User: The target is an anti-sigma factor from Actinomycetes, possibly a single domain of it, and the binder is an antibody Fv.

Target sequence: MLATAAAAFAVGWLVRPTPPPPPLESVAVQVSDPDISATADVVPHTWGVEVKLSGSGFTAGEVYRVAVLEEDGDAAPAGAFLGTGPAELDCNLNSPVLRTDAEGFVVVDASGAVVLSSEF

Starting design: VH: QVQLVQSGAEVKKPGSSVKVSCKASGYNITLFIDSWVRQAPGQGLEYLGIIDVEYNFVNYNEKFKGRVTITADKSTSTAYMELSSLRSEDTAVYYCARQRKKKGRGGYYFDVWGQGTMVTVSS VL: DVVMTQSPLSLPVTLGQPASISCRSSQSLVSSKGDNMLYWFQQRPGQSPRRLIYKASNRDSGVPDRFSGSGSGTDFTLKISRVEAEDVGVYYCMQNKHLEYTFGQGTKLEIK

This is the structural model for those sequences.
Amino acid sequence: MLATAAAAFAVGWLVRPTPPPPPLESVAVQVSDPDISATADVVPHTWGVEVKLSGSGFTAGEVYRVAVLEEDGDAAPAGAFLGTGPAELDCNLNSPVLRTDAEGFVVVDASGAVVLSSEF
Amino acid sequence: QVQLVQSGAEVKKPGSSVKVSCKASGYNITLFIDSWVRQAPGQGLEYLGIIDVEYNFVNYNEKFKGRVTITADKSTSTAYMELSSLRSEDTAVYYCARQRKKKGRGGYYFDVWGQGTMVTVSS
Amino acid sequence: DVVMTQSPLSLPVTLGQPASISCRSSQSLVSSKGDNMLYWFQQRPGQSPRRLIYKASNRDSGVPDRFSGSGSGTDFTLKISRVEAEDVGVYYCMQNKHLEYTFGQGTKLEIK
Repeated sequence: MLATAAAAFAVGWLVRPTPPPPPLESVAVQVSDPDISATADVVPHTWGVEVKLSGSGFTAGEVYRVAVLEEDGDAAPAGAFLGTGPAELDCNLNSPVLRTDAEGFVVVDASGAVVLSSEF
Repeated sequence: QVQLVQSGAEVKKPGSSVKVSCKASGYNITLFIDSWVRQAPGQGLEYLGIIDVEYNFVNYNEKFKGRVTITADKSTSTAYMELSSLRSEDTAVYYCARQRKKKGRGGYYFDVWGQGTMVTVSS
Repeated sequence: DVVMTQSPLSLPVTLGQPASISCRSSQSLVSSKGDNMLYWFQQRPGQSPRRLIYKASNRDSGVPDRFSGSGSGTDFTLKISRVEAEDVGVYYCMQNKHLEYTFGQGTKLEIK
């Protein structure tokens, strides 16, 4: 009785459908700084597009800001990260821009210069 | 009324720098992108770069990267374009123009232009 | 870089006749929303440029209805149904779909 109920409960956990993974869209990245190496994926959510940025060569200790771009020149902040120099970093950056409204994103250094961009 | 007024004409020697001002009136400069375009005598329009003051973004035409600097002063509603290491081929009329950052009536890219600033580079 | 190619570069036209200017982009100008991010400007002699057409086909305020824009993707056309003396000048297409906005070479419209 107890073993059968425990086994049924355990089997229910093991065989329950897992949610499908979030859809990832790989996006091309153009770097302006030759020391930066990076890749990016985006995830469409009901509340906005998420940018998954991986890379190295962001100057250690420098603050980088991220914005998602819309077509009419609008930029929406998607957060910031601290550069880690040669060490690899992985950032997930949220935005309030729906994927259908997003034209791309930019990463901006402390001087305000774009160091990396992506056009969707 | 919405208008962009640029600083006056300049004559410069090769190797020097020029800084052109663009004063905005009739709108909030933080709601727009300030854009810079030049035109050499008898030639077409050439994009230099932009500044988005609210998000502190600048983007430059790669041809001019390292020589062009675009800045803005919110308190005076004025944008600036500085071009360094001047050469004779930099002789041109320099224009500022605005682009709308936020959704409004469509198509606000380059909808208002300054009067232009002639920069002459000669020995 | 996105290259914008206009043709013709010189366009002599008889008053009252139509004129047509082509602009071709090396890359698609279609946004995620489906808009064509292509613009037309007119520069009369001695003046600053003036916008005529935004998003490929929309006339700007105060632009006469003899001006029209058409096209999509990579191929675009500006038409003037009946050329008037005041239409003399240089016409530029421009793209802003891609960063580092680029202009066509310009088309000089002259009266024969």

What is the site like?

Expert: It consists mostly of strands and loops. An acidic region includes target Glu71, Asp72, Asp74, Asp101, Glu103 and Glu119, while Ala67, Ala75, Pro77 and Val108 offer nonpolar surface. Every structure and effect on binding described here is computed, not measured. Residues are numbered sequentially along each chain, without an antibody numbering scheme. Heavy and light denote the binder's chains, and each round is compared with the parent, the best design so far.

User: What happens with heavy Ile33 to Lys together with light Asp35 to Asn?

Expert: The pair is predicted to boost binding greatly, and this design becomes the parent. Heavy Ile33 only grazes target Gly73, whereas Lys forms a salt bridge with target Asp74 and a hydrogen bond to the Asp72 backbone. Light Asp35 holds a negative charge near target Glu71, while neutral Asn hydrogen-bonds to it. Both substitutions plausibly suit the acidic surface, but their contributions cannot be separated.

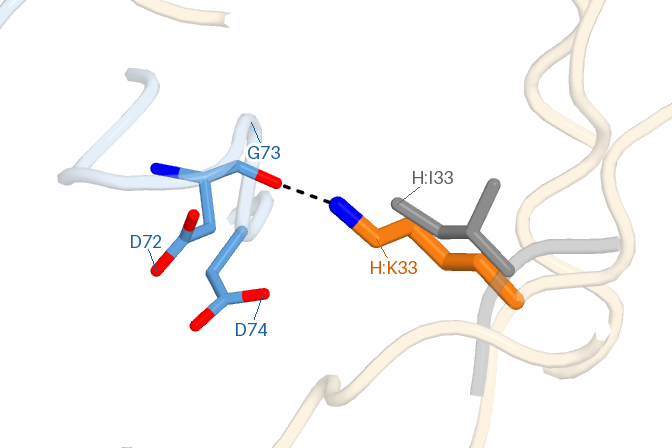
Heavy Ile33 to Lys, with the old side chain gray, the new one orange, and target Asp72, Gly73 and Asp74 blue. Each close-up shows one of several predicted models, with close polar atoms joined by dashes; the text counts only contacts that most of the models share.

User: And light His98 to Tyr?

Expert: This variant is less likely to bind, by the model, so the parent stays. Both rings rest against target Glu119, but only His hydrogen-bonds to it. Losing that bond probably accounts for the decline.

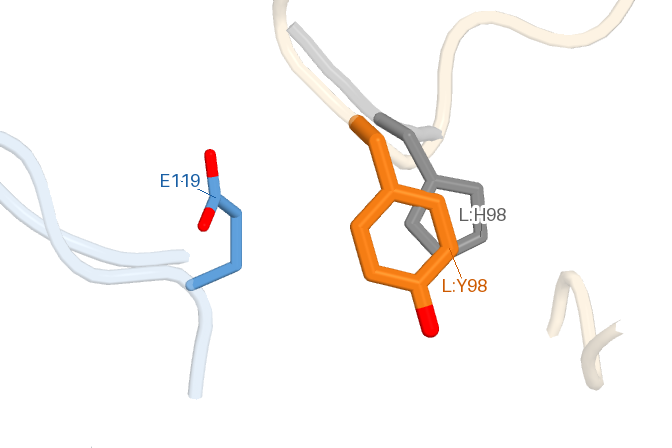
Light His98 to Tyr, beside target Glu119.

User: What does light Ser31 to Gly do?

Expert: It is predicted to destabilize the complex severely, and Ser is retained. Ser sits against target Glu71 and hydrogen-bonds to it, while Gly merely brushes target Glu103. Light Ser32 and Asn96 also lose hydrogen bonds to the target, although the heavy chain gains contacts. The missing hydroxyl and a more flexible loop may both contribute.

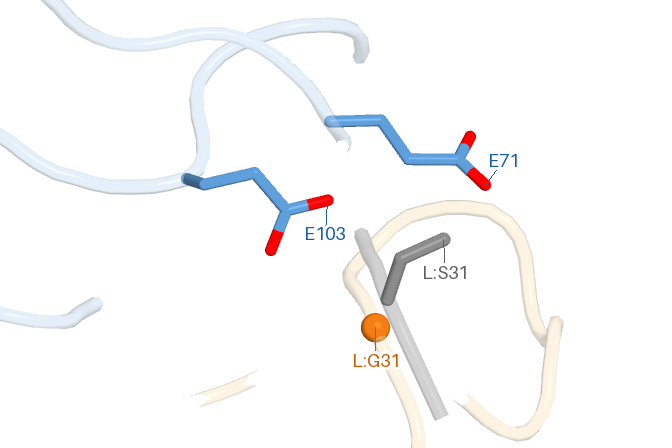
Light Ser31 to Gly, with target Glu71 and Glu103.

User: How about heavy Asn59 to Asp?

Expert: The substitution is computed to be strongly unfavorable and is dropped. Either residue makes only marginal contact with target Val114, so the contacts do not explain the result. One possibility is that extra negative charge is costly near such an acidic target.

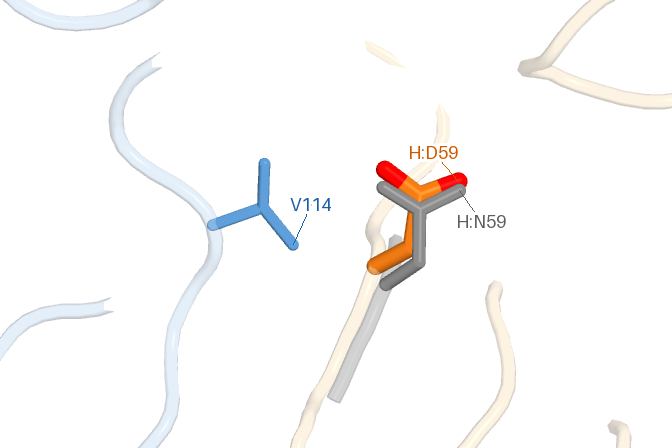
Heavy Asn59 to Asp, near target Val114.

User: What comes of heavy Val58 to Ile?

Expert: It is predicted to stabilize the complex and is carried forward. Both residues lie against target Gly112 and form backbone-to-backbone hydrogen bonds with Gly112 and Val114. What changes is that heavy Tyr60, a framework residue, now meets target Ala113. The larger side chain may help settle this stretch against the target loop.

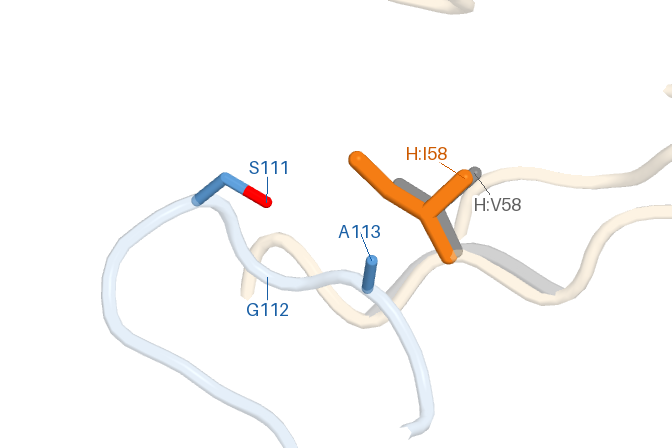
Heavy Val58 to Ile, alongside target Ser111, Gly112 and Ala113.

User: Suppose heavy Lys102 to Ser is combined with light Ser32 to Asn?

Expert: Predicted binding is about the same, and neither is kept. Heavy Lys102 has a backbone hydrogen bond to target Asp74, which Ser hardly reaches. Light Asn32 preserves the bonds to target Ala102 and Glu103, adds one to the Phe120 backbone and fits against Glu103. A loss and a gain may cancel, or both may matter little.

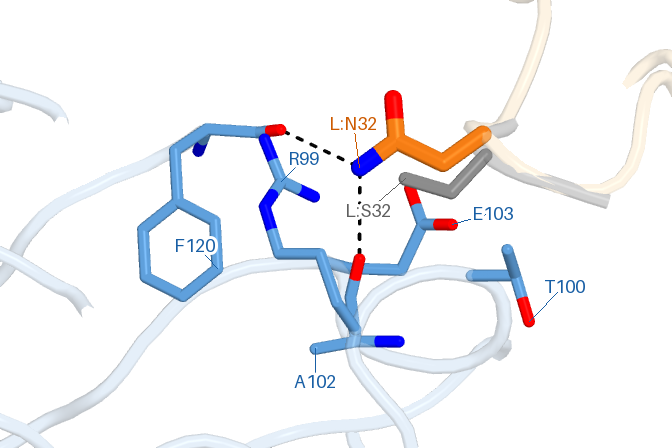
Light Ser32 to Asn, among target Arg99, Thr100, Ala102, Glu103 and Phe120.

User: What about heavy Tyr55 to Pro with heavy Ile58 to Val?

Expert: Together they are predicted to diminish binding sharply, so the parent stands. Pro keeps the backbone hydrogen bond to target Arg65 but loses Tyr's contact with target Pro77. Val keeps its backbone bonds but no longer rests on target Gly112, and heavy Asn56 loses its bond to the target Ser111 backbone. Val is already the poorer choice at heavy 58, though the size of this drop suggests that Pro adds a cost, perhaps by removing the aromatic ring and constraining the loop.

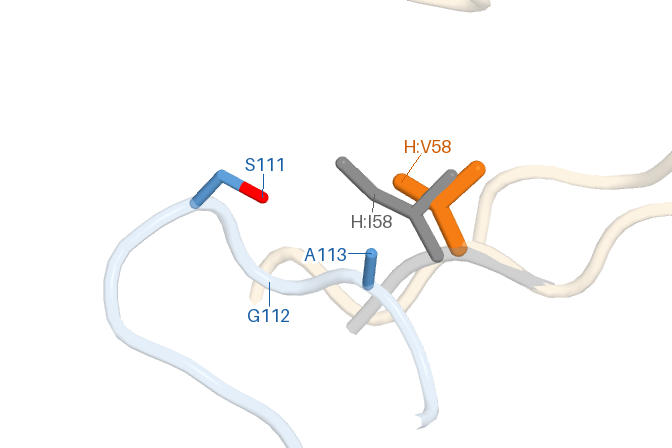
Heavy Ile58 to Val, next to target Ser111, Gly112 and Ala113.

User: How does heavy Phe57 to Ile fare?

Expert: By the model, this design is more likely to bind, and it is the new parent. Phe spreads across target Arg65, Ala67, Ala75 and Val108, while Ile keeps only Val108. Elsewhere, light Lys55 gains a salt bridge with target Asp72. Fewer local contacts do not explain an improvement, but a compact hydrophobic side chain might let the Fv seat itself better.

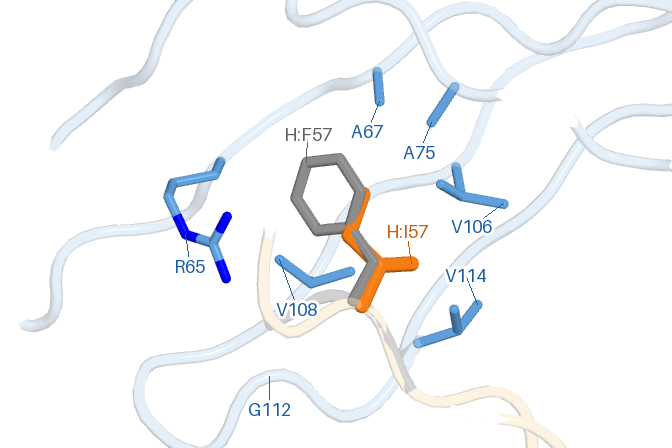
Heavy Phe57 to Ile, with surrounding target residues including Arg65, Ala67, Ala75 and Val108.

User: And heavy Tyr108 to His?

Expert: The computed effect is roughly neutral, and Tyr stays. Neither side chain at this CDR-H3 position touches the target consistently, which probably explains the indifference.

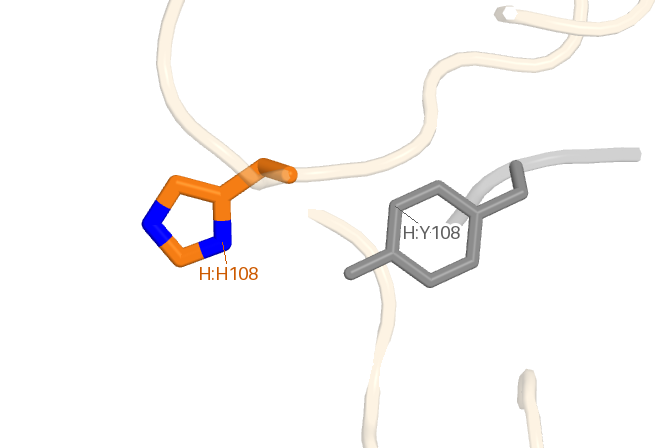
Heavy Tyr108 to His, with the old binder overlaid on the new pose and no target residue close enough to draw.

User: What follows from light Lys33 to Ser?

Expert: It is predicted to diminish binding and is set aside. Lys lies along target Glu71 and Asp101, whereas Ser only skims those two, Thr100 and Glu103. A long, positive side chain seems better suited to reaching these acidic residues.

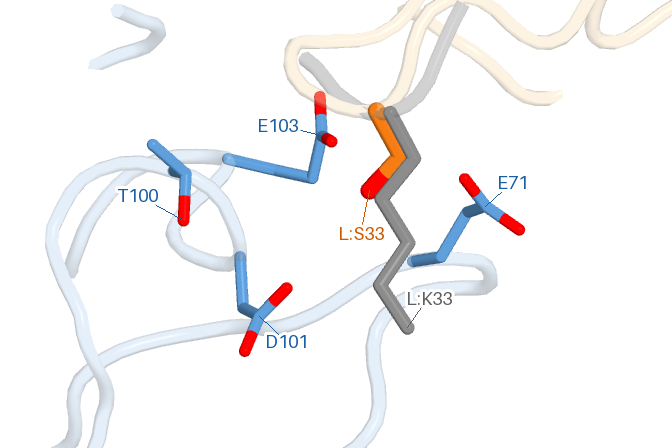
Light Lys33 to Ser, near target Glu71, Thr100, Asp101 and Glu103.

User: What is the effect of heavy Gly104 to Tyr?

Expert: The complex is predicted to be about as stable as before, so the parent is unchanged. Neither residue has a lasting contact with the target. The salt bridge from light Lys55 to target Asp72 disappears, which suggests that this bridge is not decisive by itself.

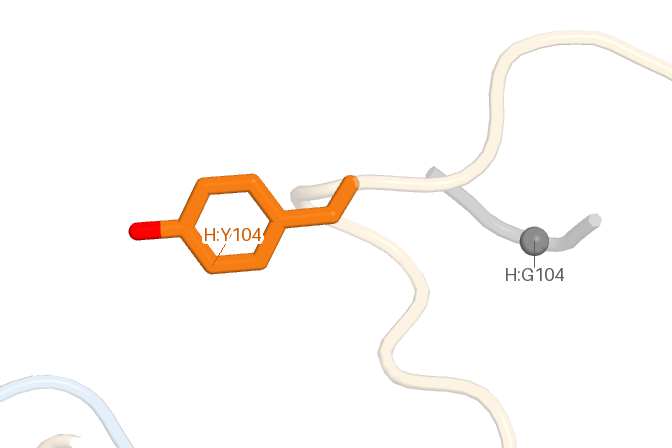
Heavy Gly104 to Tyr, with the old binder laid onto the new pose and no target residue within drawing range.

User: How do heavy Lys102 to Arg and light Asn35 to Asp do together?

Expert: This round is computed to be unfavorable, and both substitutions are discarded. At heavy 102, Lys and Arg alike scarcely touch target Asp74. At light 35, Asp replaces the hydrogen bond to target Glu71 with a close approach of like charges. Heavy Lys103 gains a salt bridge with target Glu70, while light Lys55 loses its bridge to target Asp72. Repulsion is the likeliest cause, consistent with the first round, though neither round isolates it.

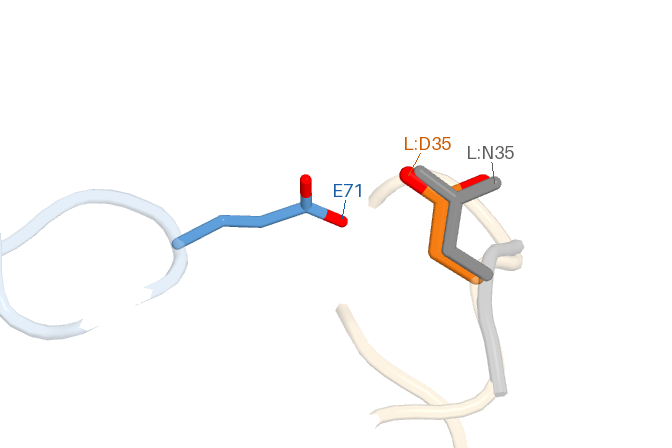
Light Asn35 to Asp, beside target Glu71.

User: What about light Tyr39 to Phe plus light Tyr101 to Met?

Expert: The model finds this variant about as likely to bind as the parent, which remains in place. Phe lacks the hydroxyl that bonds to target Asp72, Met gives up a faint contact with that residue, and light Asn96 loses its bond there too. New hydrogen bonds from light Ser32 to target Glu103 and the Thr100 backbone may compensate.

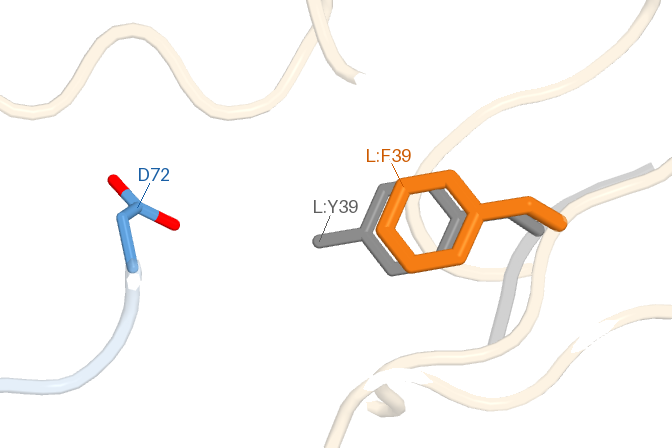
Light Tyr39 to Phe, with target Asp72.

User: And heavy Tyr108 to Phe?

Expert: Predicted binding is essentially unchanged, so Tyr is kept. Like Tyr and His, Phe makes no persistent target contact here, and the position appears to accept any of these rings.

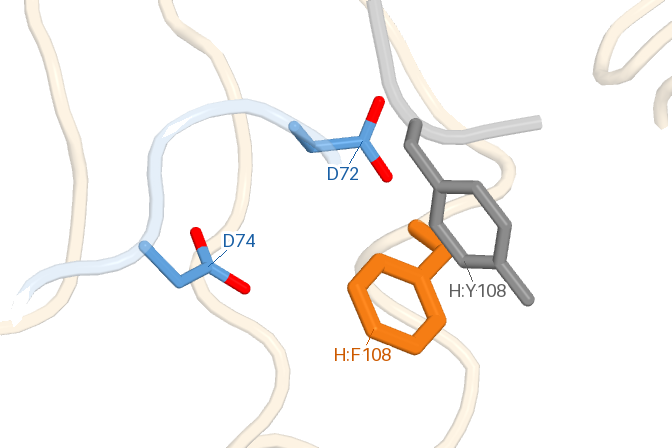
Heavy Tyr108 to Phe, shown with target Asp72 and Asp74.

User: What does light Tyr101 to Leu do?

Expert: It is computed to be about neutral and is not adopted. Tyr's glancing contact with target Asp72 vanishes, and light Ser32 gains a hydrogen bond to target Glu103. The ring seems to contribute little.

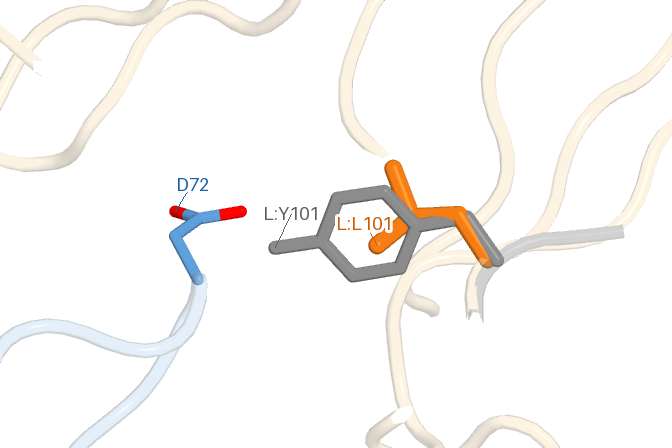
Light Tyr101 to Leu, shown with target Asp72.

User: Which design ranks highest overall?

Expert: The one carrying heavy Ile33 to Lys, heavy Phe57 to Ile, heavy Val58 to Ile and light Asp35 to Asn. By the model it is far more likely to bind than the start, and its interface is predicted with confidence.

Its sequence: VH: QVQLVQSGAEVKKPGSSVKVSCKASGYNITLFKDSWVRQAPGQGLEYLGIIDVEYNIINYNEKFKGRVTITADKSTSTAYMELSSLRSEDTAVYYCARQRKKKGRGGYYFDVWGQGTMVTVSS VL: DVVMTQSPLSLPVTLGQPASISCRSSQSLVSSKGNNMLYWFQQRPGQSPRRLIYKASNRDSGVPDRFSGSGSGTDFTLKISRVEAEDVGVYYCMQNKHLEYTFGQGTKLEIK

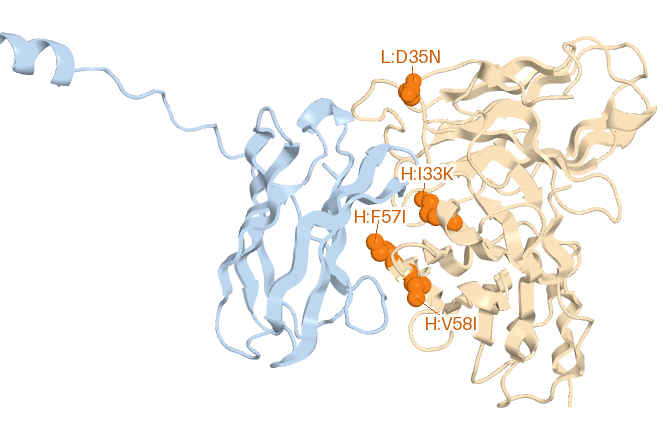
The whole complex, with the target pale blue, the binder pale orange and side chains that differ from the start as orange spheres.

User: So what does this target want from a binder?

Expert: Around the acidic region, the predictions favor hydrogen-bond donors and positive side chains. Light Ser31, Lys33 and Asn35 gather at target Glu71, light His98 bonds to target Glu119, and heavy Lys33 reaches the target Asp72 backbone. Light Lys55 and Lys97 add modelled salt bridges, though no round varies them.

Along CDR-H2, the predictions favor Ile at heavy 57 against target Val108, Ile at heavy 58 with its backbone paired to target Gly112 and Val114, and probably Tyr at heavy 55 against target Pro77. Heavy 104, heavy 108 and light 101 tolerate the substitutions tried.

They argue against Asp at heavy 59, Gly at light 31, Ser at light 33 and Tyr at light 98. From paired substitutions, Asp at light 35 and Pro at heavy 55 also look best avoided.